Interviewer: This site mixes acidic side chains on strands and a loop with a helix bearing nonpolar and charged groups, so a binder has to cover greasy surface without stranding charges away from water. The target is a polymerase beta nucleotidyltransferase domain-containing protein from Pseudomonadota.

Its sequence, possibly a single domain, is: MPLDLRPDHLAMVMAILHRQVPDREVWAFGSRAKGGARRTSDLDLCVIGQTPLPYETAAHLRMDFSESDIPYTIDLVDWANTSPAFRRIIESERVVIKKPCG

The starting minibinder, 85 residues long, is: SYEEQLAAIRRRFQAARRDIDALYDEIKAAGDSPKNQRKRRFLLLLAKDVDRYLRQLDEPDADPEKLATRVQSIEAEVDQIAASD

The two are predicted to dock like this:
């Protein structure tokens, strides 16, 4: 299922993710991944990993997304902090948008 | 129940919001080093997110599983900032 996101917004998202979390896999989920998004819908992202993101990394992600020209909210979820029930929801909706860099 | 889940999540966000404010004030009183300036900036970003999630709890389609994940992440970040040198 294609990600419901303008290509220029995706490029901005990818640039931020590559800079801040080069070694993490990232999934999109929610309405932009599963269908039903509106123009103003959040983009829901999940950063994959067995350990939580350091707070500086999480804060830099928040700062970079808030300073971008993307007009809607990028809502980040840390996989390490998710419940098994919510993990099943994320897995059922996911679109993998970033793999770890080598 | 759904309403009880949302009420519990709201109380956690409200507690986290108070913890963020208290930690911000503590760091402000501790001095204006570059490290303390960064911590205060991070806390302001967290506060902005908490306020947004509190508004989402008032929406008729609020999702308790999503919001529970969000509050857990916020709590962990506050704890990490509080524990950092």
């Amino acid at each position: 299922m294609p990600l419901d996101l303008r290509p220029d917004h995706l490029a901005m998202v990818m640039a931020i993710l590559h800079r801040q979390v080069p070694d993490r896999e990232v999934w999109a989920f929610g309405s932009r991944a599963k269908g039903g998004a509106r123009r103003t819908s959040d983009l829901d992202l999940c950063v994959i990993g067995q350990t939580p993101l350091p707070y500086e990394t999480a804060a830099h992600l928040r700062m970079d997304f808030s300073e971008s020209d993307i007009p809607y909210t990028i809502d980040l979820v840390d996989w390490a902090n998710t419940s098994p029930a919510f993990r099943r929801i994320i897995e059922s909706e996911r679109v993998v948008i970033k793999k770890p860099c080598g | 129940s759904y309403e009880e889940q949302l009420a519990a999540i709201r109380r956690r966000f409200q507690a986290a919001r108070r913890d963020i404010d208290a930690l911000y004030d503590e760091i402000k009183a501790a001095g204006d080093s570059p490290k303390n300036q960064r911590k205060r900036r991070f806390l302001l970003l967290l506060a902005k997110d908490v306020d947004r999630y509190l508004r989402q709890l008032d929406e008729p389609d609020a999702d308790p599983e999503k919001l529970a994940t969000r509050v857990q992440s916020i709590e962990a970040e506050v704890d990490q900032i509080a524990a950092s040198d």

What kind of evidence do we have?

Designer: Structures and binding outcomes alike are computed, and none is measured. Each mutant is compared with the incumbent, the best design so far.

Interviewer: What is the net effect on binding of phenylalanine in place of Arg70, on the binder's third helix?

Designer: No net effect is predicted, so arginine stays. It forms salt bridges with the target's Asp44 and Asp75 and touches Val77. The ring rests against Asp75 and Val77, and the binder's second helix gains some packing, which may offset the lost charge pairing.

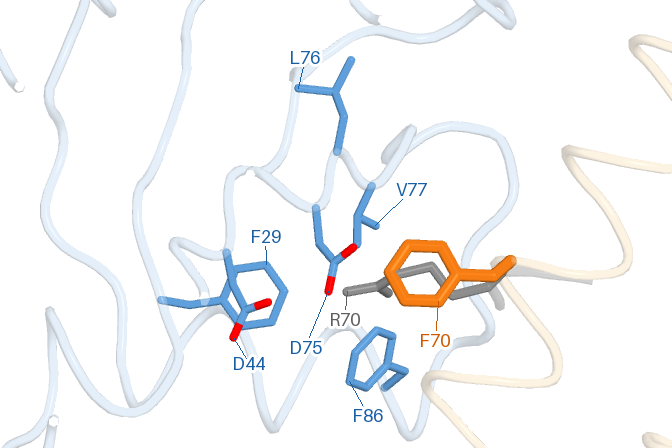
Phenylalanine (orange) in place of Arg70 (gray), with target residues including Asp44, Asp75 and Val77 in blue. Dashes in these pictures mark polar contacts in a single prediction; the text follows the consensus of the predictions, so the two can differ.

Interviewer: If the binder carried asparagine in place of Ser73, would binding get stronger?

Designer: Yes, it is predicted to, and this mutant becomes the incumbent. Serine, on the third helix, hydrogen-bonds to the target's Asn81. The longer amide bonds to the backbone of Asp78 and Asn81, which probably outweighs the contacts lost elsewhere, including binder Lys66's salt bridge to target Asp75.

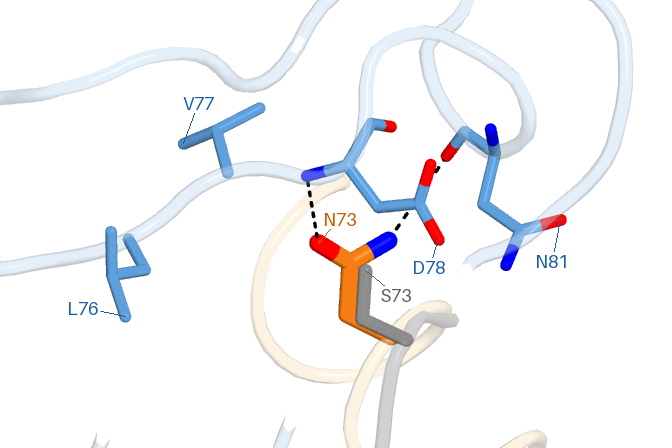
Asparagine in place of Ser73, with target Val77, Asp78 and Asn81.

Interviewer: Is the mutant with histidine in place of Gln72 a weaker or stronger partner?

Designer: Apparently neither, by the prediction, so glutamine remains. Its hydrogen bond from the third helix to the backbone of target Asn81 gives way to ring packing on the same residue, seemingly an even trade.

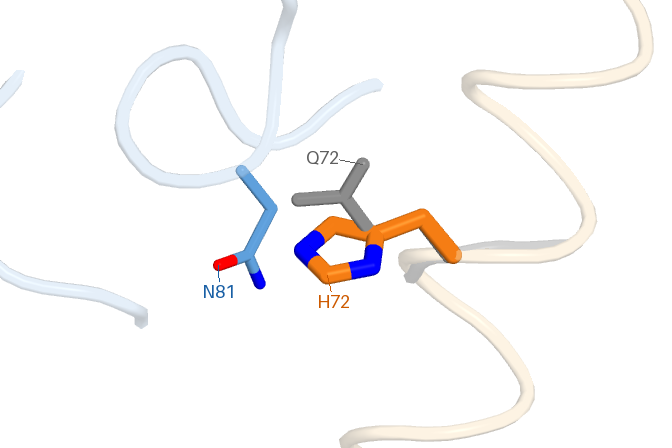
Histidine in place of Gln72, with target Asn81.

Interviewer: Is glycine in place of Leu45 a neutral change?

Designer: No, it is computed to be detrimental and is dropped. Leucine, on the second helix, lies against the target's Arg62 and Met63. Glycine makes no lasting contact, and binder Arg41 also leaves Met63. The missing nonpolar surface is the likely cost, and glycine may loosen the helix too.

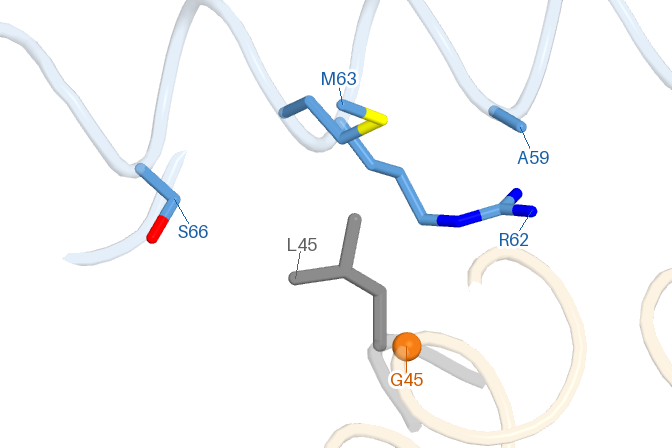
Glycine in place of Leu45, with target Ala59, Arg62 and Met63.

Interviewer: What is the net effect of leucine in place of Arg38?

Designer: A large predicted gain in binding, making this the incumbent. Arginine at this second-helix position has no stable partner, whereas leucine settles against the target's Glu56, Ala59 and Met63. Nearby, binder Lys39 gains target Tyr55, and binder Phe42 trades His60 for Ala58 and Arg62. A compact nonpolar side chain seems to let the helices fit together better.

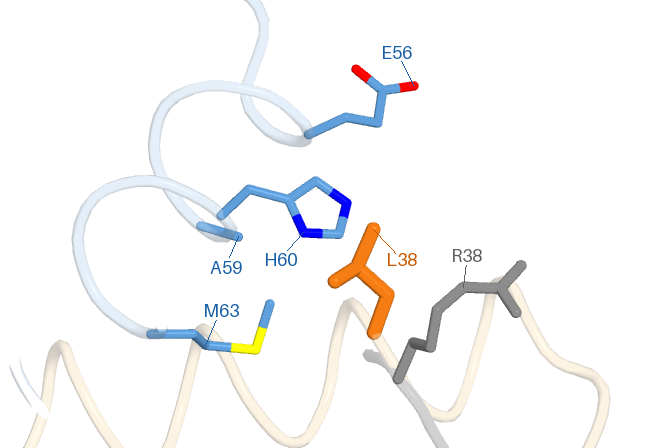
Leucine in place of Arg38, with target Glu56, Ala59, His60 and Met63.

Interviewer: With leucine in place of Glu65, would binding get stronger?

Designer: No, modelled binding stays about the same, and the incumbent stands. Glutamate, early in the third helix, only grazes the target's Phe86 and Ile89. Leucine packs against these and Ala85, so the contacts don't explain the lack of benefit.

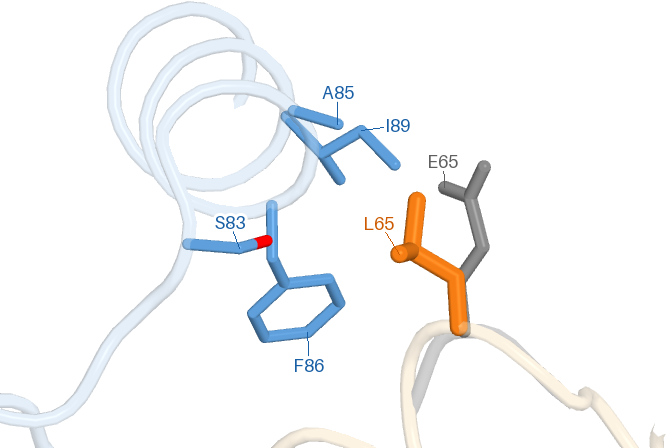
Leucine in place of Glu65, with target Ala85, Phe86 and Ile89.

Interviewer: Does serine in place of Ala76 make a weaker or stronger partner?

Designer: Weaker, it appears from the prediction, so alanine stays. Its methyl group, on the third helix, rests on target Asn81, while serine hydrogen-bonds to that residue. The bond may not repay the cost of taking water away from the hydroxyl.

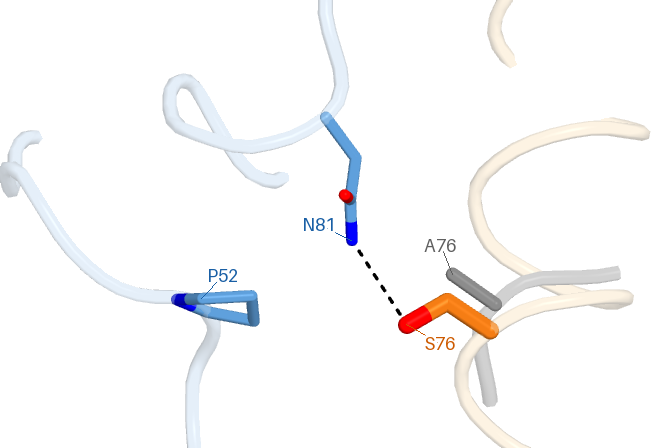
Serine in place of Ala76, with target Pro52 and Asn81.

Interviewer: Is tyrosine in place of Ala76 neutral for binding?

Designer: No, it is predicted to be detrimental and is set aside. Tyrosine keeps contact with target Asn81 and reaches Pro52, but binder Gln80 loses its packing on target Pro54 and its bond to the Tyr55 backbone. Taken with serine, this suggests the position suits something both small and nonpolar.

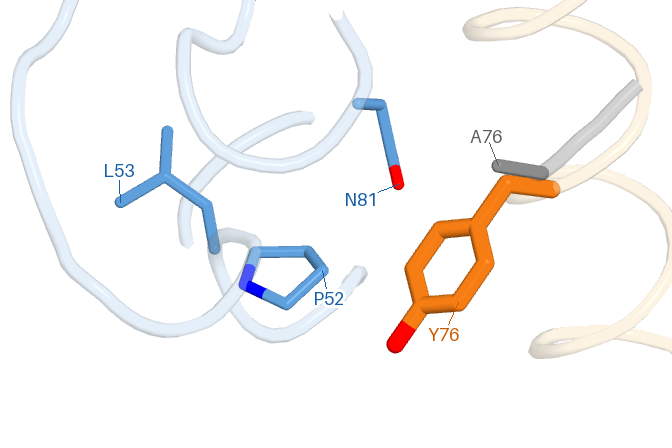
Tyrosine in place of Ala76, with target Pro52, Leu53 and Asn81.

Interviewer: What does isoleucine in place of Phe42 do to binding overall?

Designer: It brings a large computed loss, so phenylalanine is retained. From the second helix, the ring spans the target's Tyr55, Ala58, Ala59 and Arg62. Isoleucine reaches only Tyr55 and Ala59, and binder Leu38 slips off Ala59. Both side chains are hydrophobic, so the ring's breadth and shape probably matter.

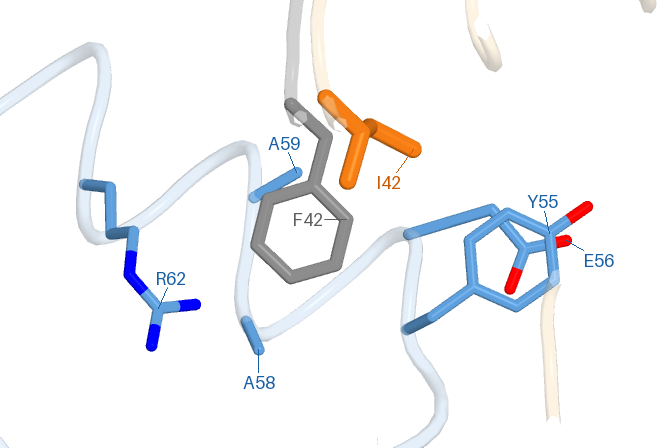
Isoleucine in place of Phe42, with target Tyr55, Ala58, Ala59 and Arg62.

Interviewer: If the binder carried alanine in place of Gln80, would it bind more strongly?

Designer: No, binding is expected to stay about the same, and the change is not kept. Glutamine, late in the third helix, bonds to the backbone of target Leu53 and Tyr55 and lies against Pro54 and Tyr55. Alanine merely brushes Tyr55. The contacts don't explain why so much can go at no clear cost.

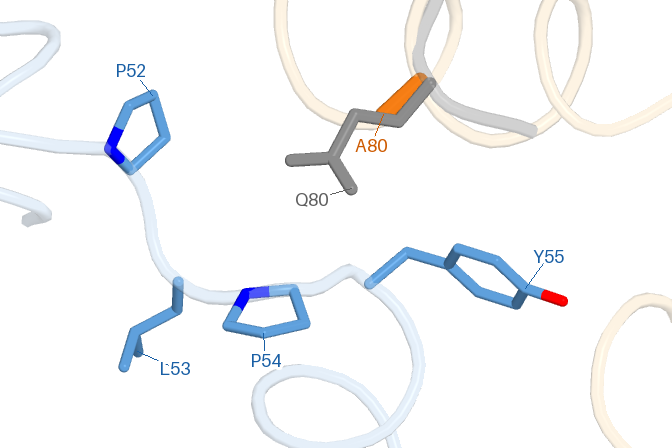
Alanine in place of Gln80, with target Leu53, Pro54 and Tyr55.

Interviewer: Is the mutant with glutamine in place of Asp49 weaker or stronger?

Designer: Apparently neither, as modelled, so aspartate stays. Its salt bridge from the second helix to target Arg62 disappears, and glutamine only skims Arg62, Thr73 and Asp75. Binder Arg52 also swaps its bridge with Asp75 for a hydrogen bond to Thr73. Charge pairs can be worth little when water competes for them, as may happen here.

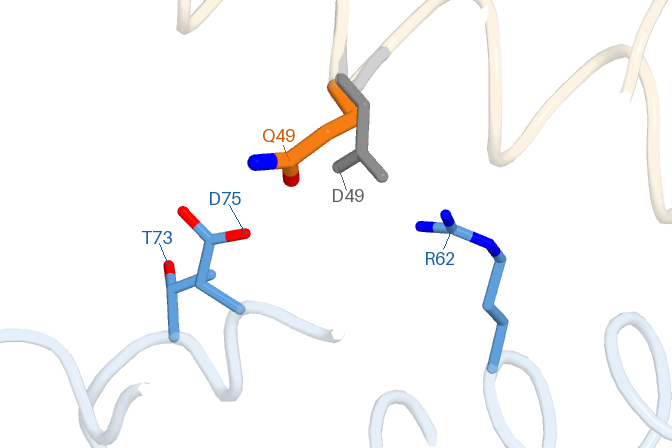
Glutamine in place of Asp49, with target Arg62, Thr73 and Asp75.

Interviewer: Is proline in place of Arg70 a neutral change?

Designer: No, it is predicted to be highly detrimental and is discarded. Arginine's contacts with target Asp44, Asp75 and Val77 vanish, and binder Tyr53 stops packing on Asp75. Phenylalanine is tolerated without the salt bridges, so the likelier causes are lost packing and a distorted third helix, since proline lacks the backbone NH that helical hydrogen bonding needs.

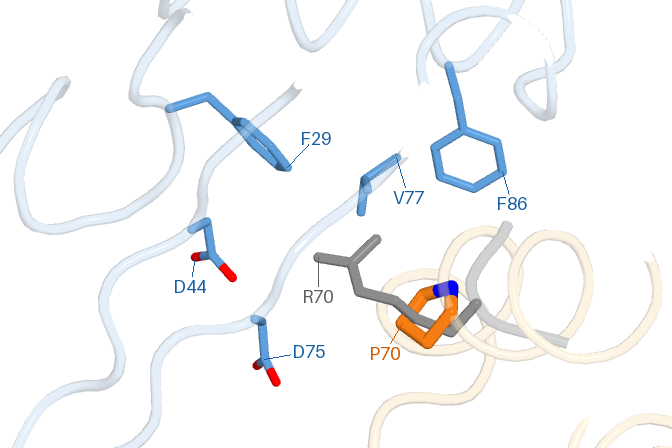
Proline in place of Arg70, with target Asp44, Asp75 and Val77.

Interviewer: What is the net effect of threonine in place of Lys39?

Designer: A net loss in predicted binding, so lysine remains. Its long chain extends from the second helix to lie against target Tyr55, which threonine hardly reaches. Lost reach is a plausible cause, and threonine's branching near the backbone also suits helices less well.

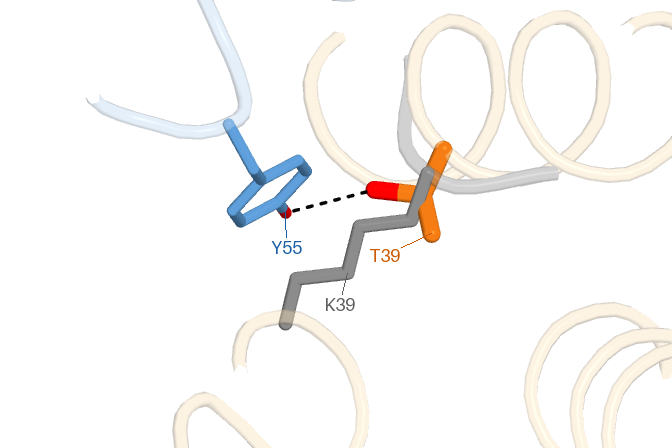
Threonine in place of Lys39, with target Tyr55.

Interviewer: Would glutamine in place of Arg52 strengthen binding?

Designer: No, it is predicted to weaken instead, and the incumbent holds. This second-helix arginine forms salt bridges with the target's Asp42 and Asp75 and leans on Thr73. Glutamine keeps only a faint touch on Thr73, and binder Tyr53 loses its packing on Asp75. This acidic patch seems to favor a long, positive side chain here.

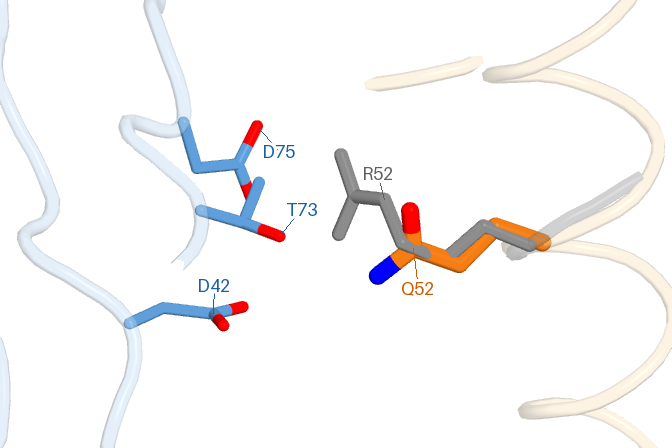
Glutamine in place of Arg52, with target Asp42, Thr73 and Asp75.

Interviewer: Does asparagine in place of Glu65 give a weaker or stronger partner?

Designer: Neither, the prediction suggests, so glutamate stays. Its glancing contact with target Phe86 and Ile89 becomes firmer packing on Phe86. With leucine also neutral, this position appears tolerant.

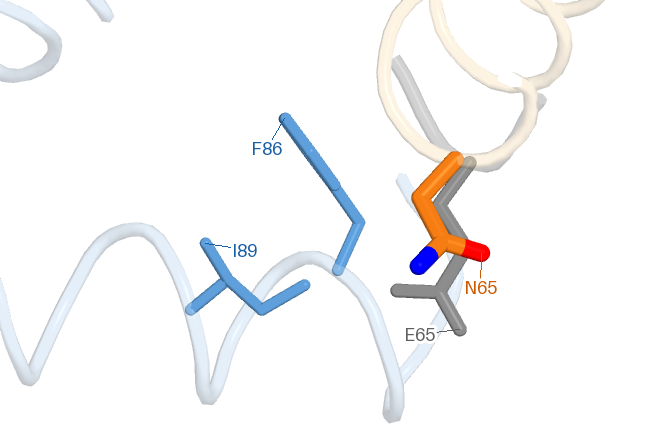
Asparagine in place of Glu65, with target Phe86 and Ile89.

Interviewer: Is leucine in place of Glu77 neutral as far as binding goes?

Designer: No, it is computed to be beneficial, and this mutant becomes the incumbent. Glutamate, on the third helix, forms a salt bridge with target Arg62, whereas leucine nestles against Tyr55 and Ala58. Binder Phe42 gives up Tyr55, and binder Leu38 gains target His60. Covering this nonpolar surface is apparently worth more than the charge pair.

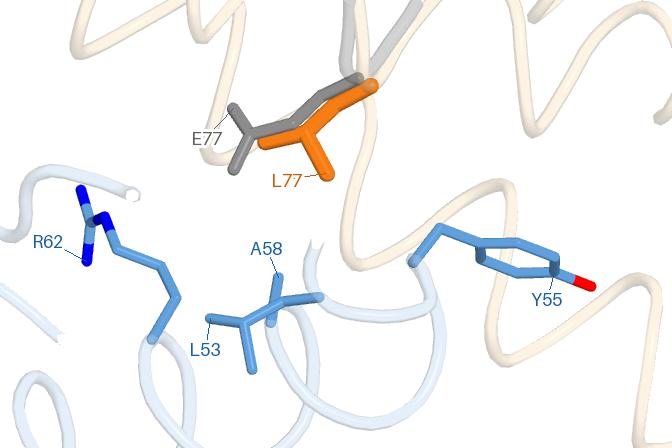
Leucine in place of Glu77, with target Tyr55, Ala58 and Arg62.

Interviewer: What is the net effect of aspartate in place of Ser84?

Designer: None is predicted, so serine is kept. It sits in the loop at the binder's end, against target Tyr55. Aspartate preserves that contact and adds a hydrogen bond to the tyrosine, but brings its negative charge near target Glu56. The effects may cancel.

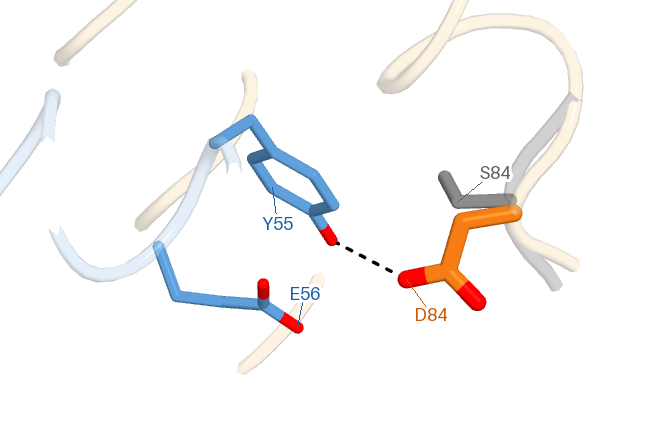
Aspartate in place of Ser84, with target Tyr55 and Glu56.

Interviewer: Which design comes out best overall?

Designer: The one with leucine in place of Arg38, asparagine in place of Ser73 and leucine in place of Glu77. Its predicted binding is far better than the starting design's, and its interface is modelled with confidence.

Its sequence is: SYEEQLAAIRRRFQAARRDIDALYDEIKAAGDSPKNQLKRRFLLLLAKDVDRYLRQLDEPDADPEKLATRVQNIEALVDQIAASD

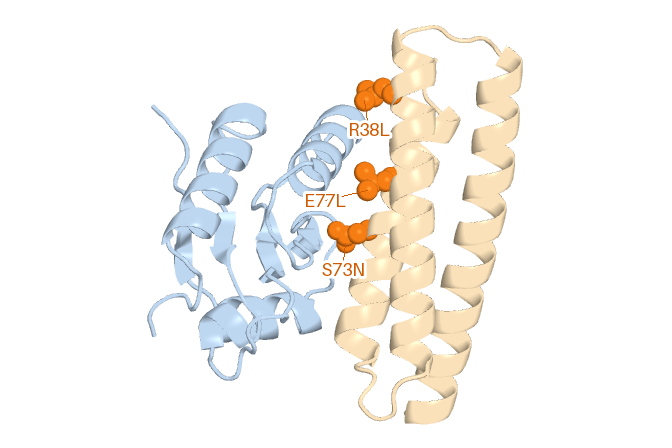
The final complex, with the target pale blue, the binder pale orange and the changed side chains Leu38, Asn73 and Leu77 as orange spheres.

Interviewer: So what does this target want from a binder?

Designer: The predictions favor nonpolar cover along the target helix from Tyr55 to Met63. On the binder, that means leucines at 38, 45 and 77, a broad aromatic ring at 42, and a side chain at 39 long enough to reach the target's Tyr55. On the polar side, they favor Arg52 facing target Asp42 and Asp75, Asn73 bonding to the target backbone at Asp78 and Asn81, and a small, nonpolar alanine at 76.

They disfavor glycine at 45, proline at 70, the branched isoleucine at 42 or threonine at 39, neutral glutamine at 52, and serine or tyrosine at 76. Binder positions 49, 65, 72, 80 and 84 tolerate the changes tried, and 70 accepts phenylalanine as well as arginine. An extra contact alone does not guarantee better predicted binding: the gains come with well-fitted nonpolar side chains on the target's helix and an amide that reaches its backbone.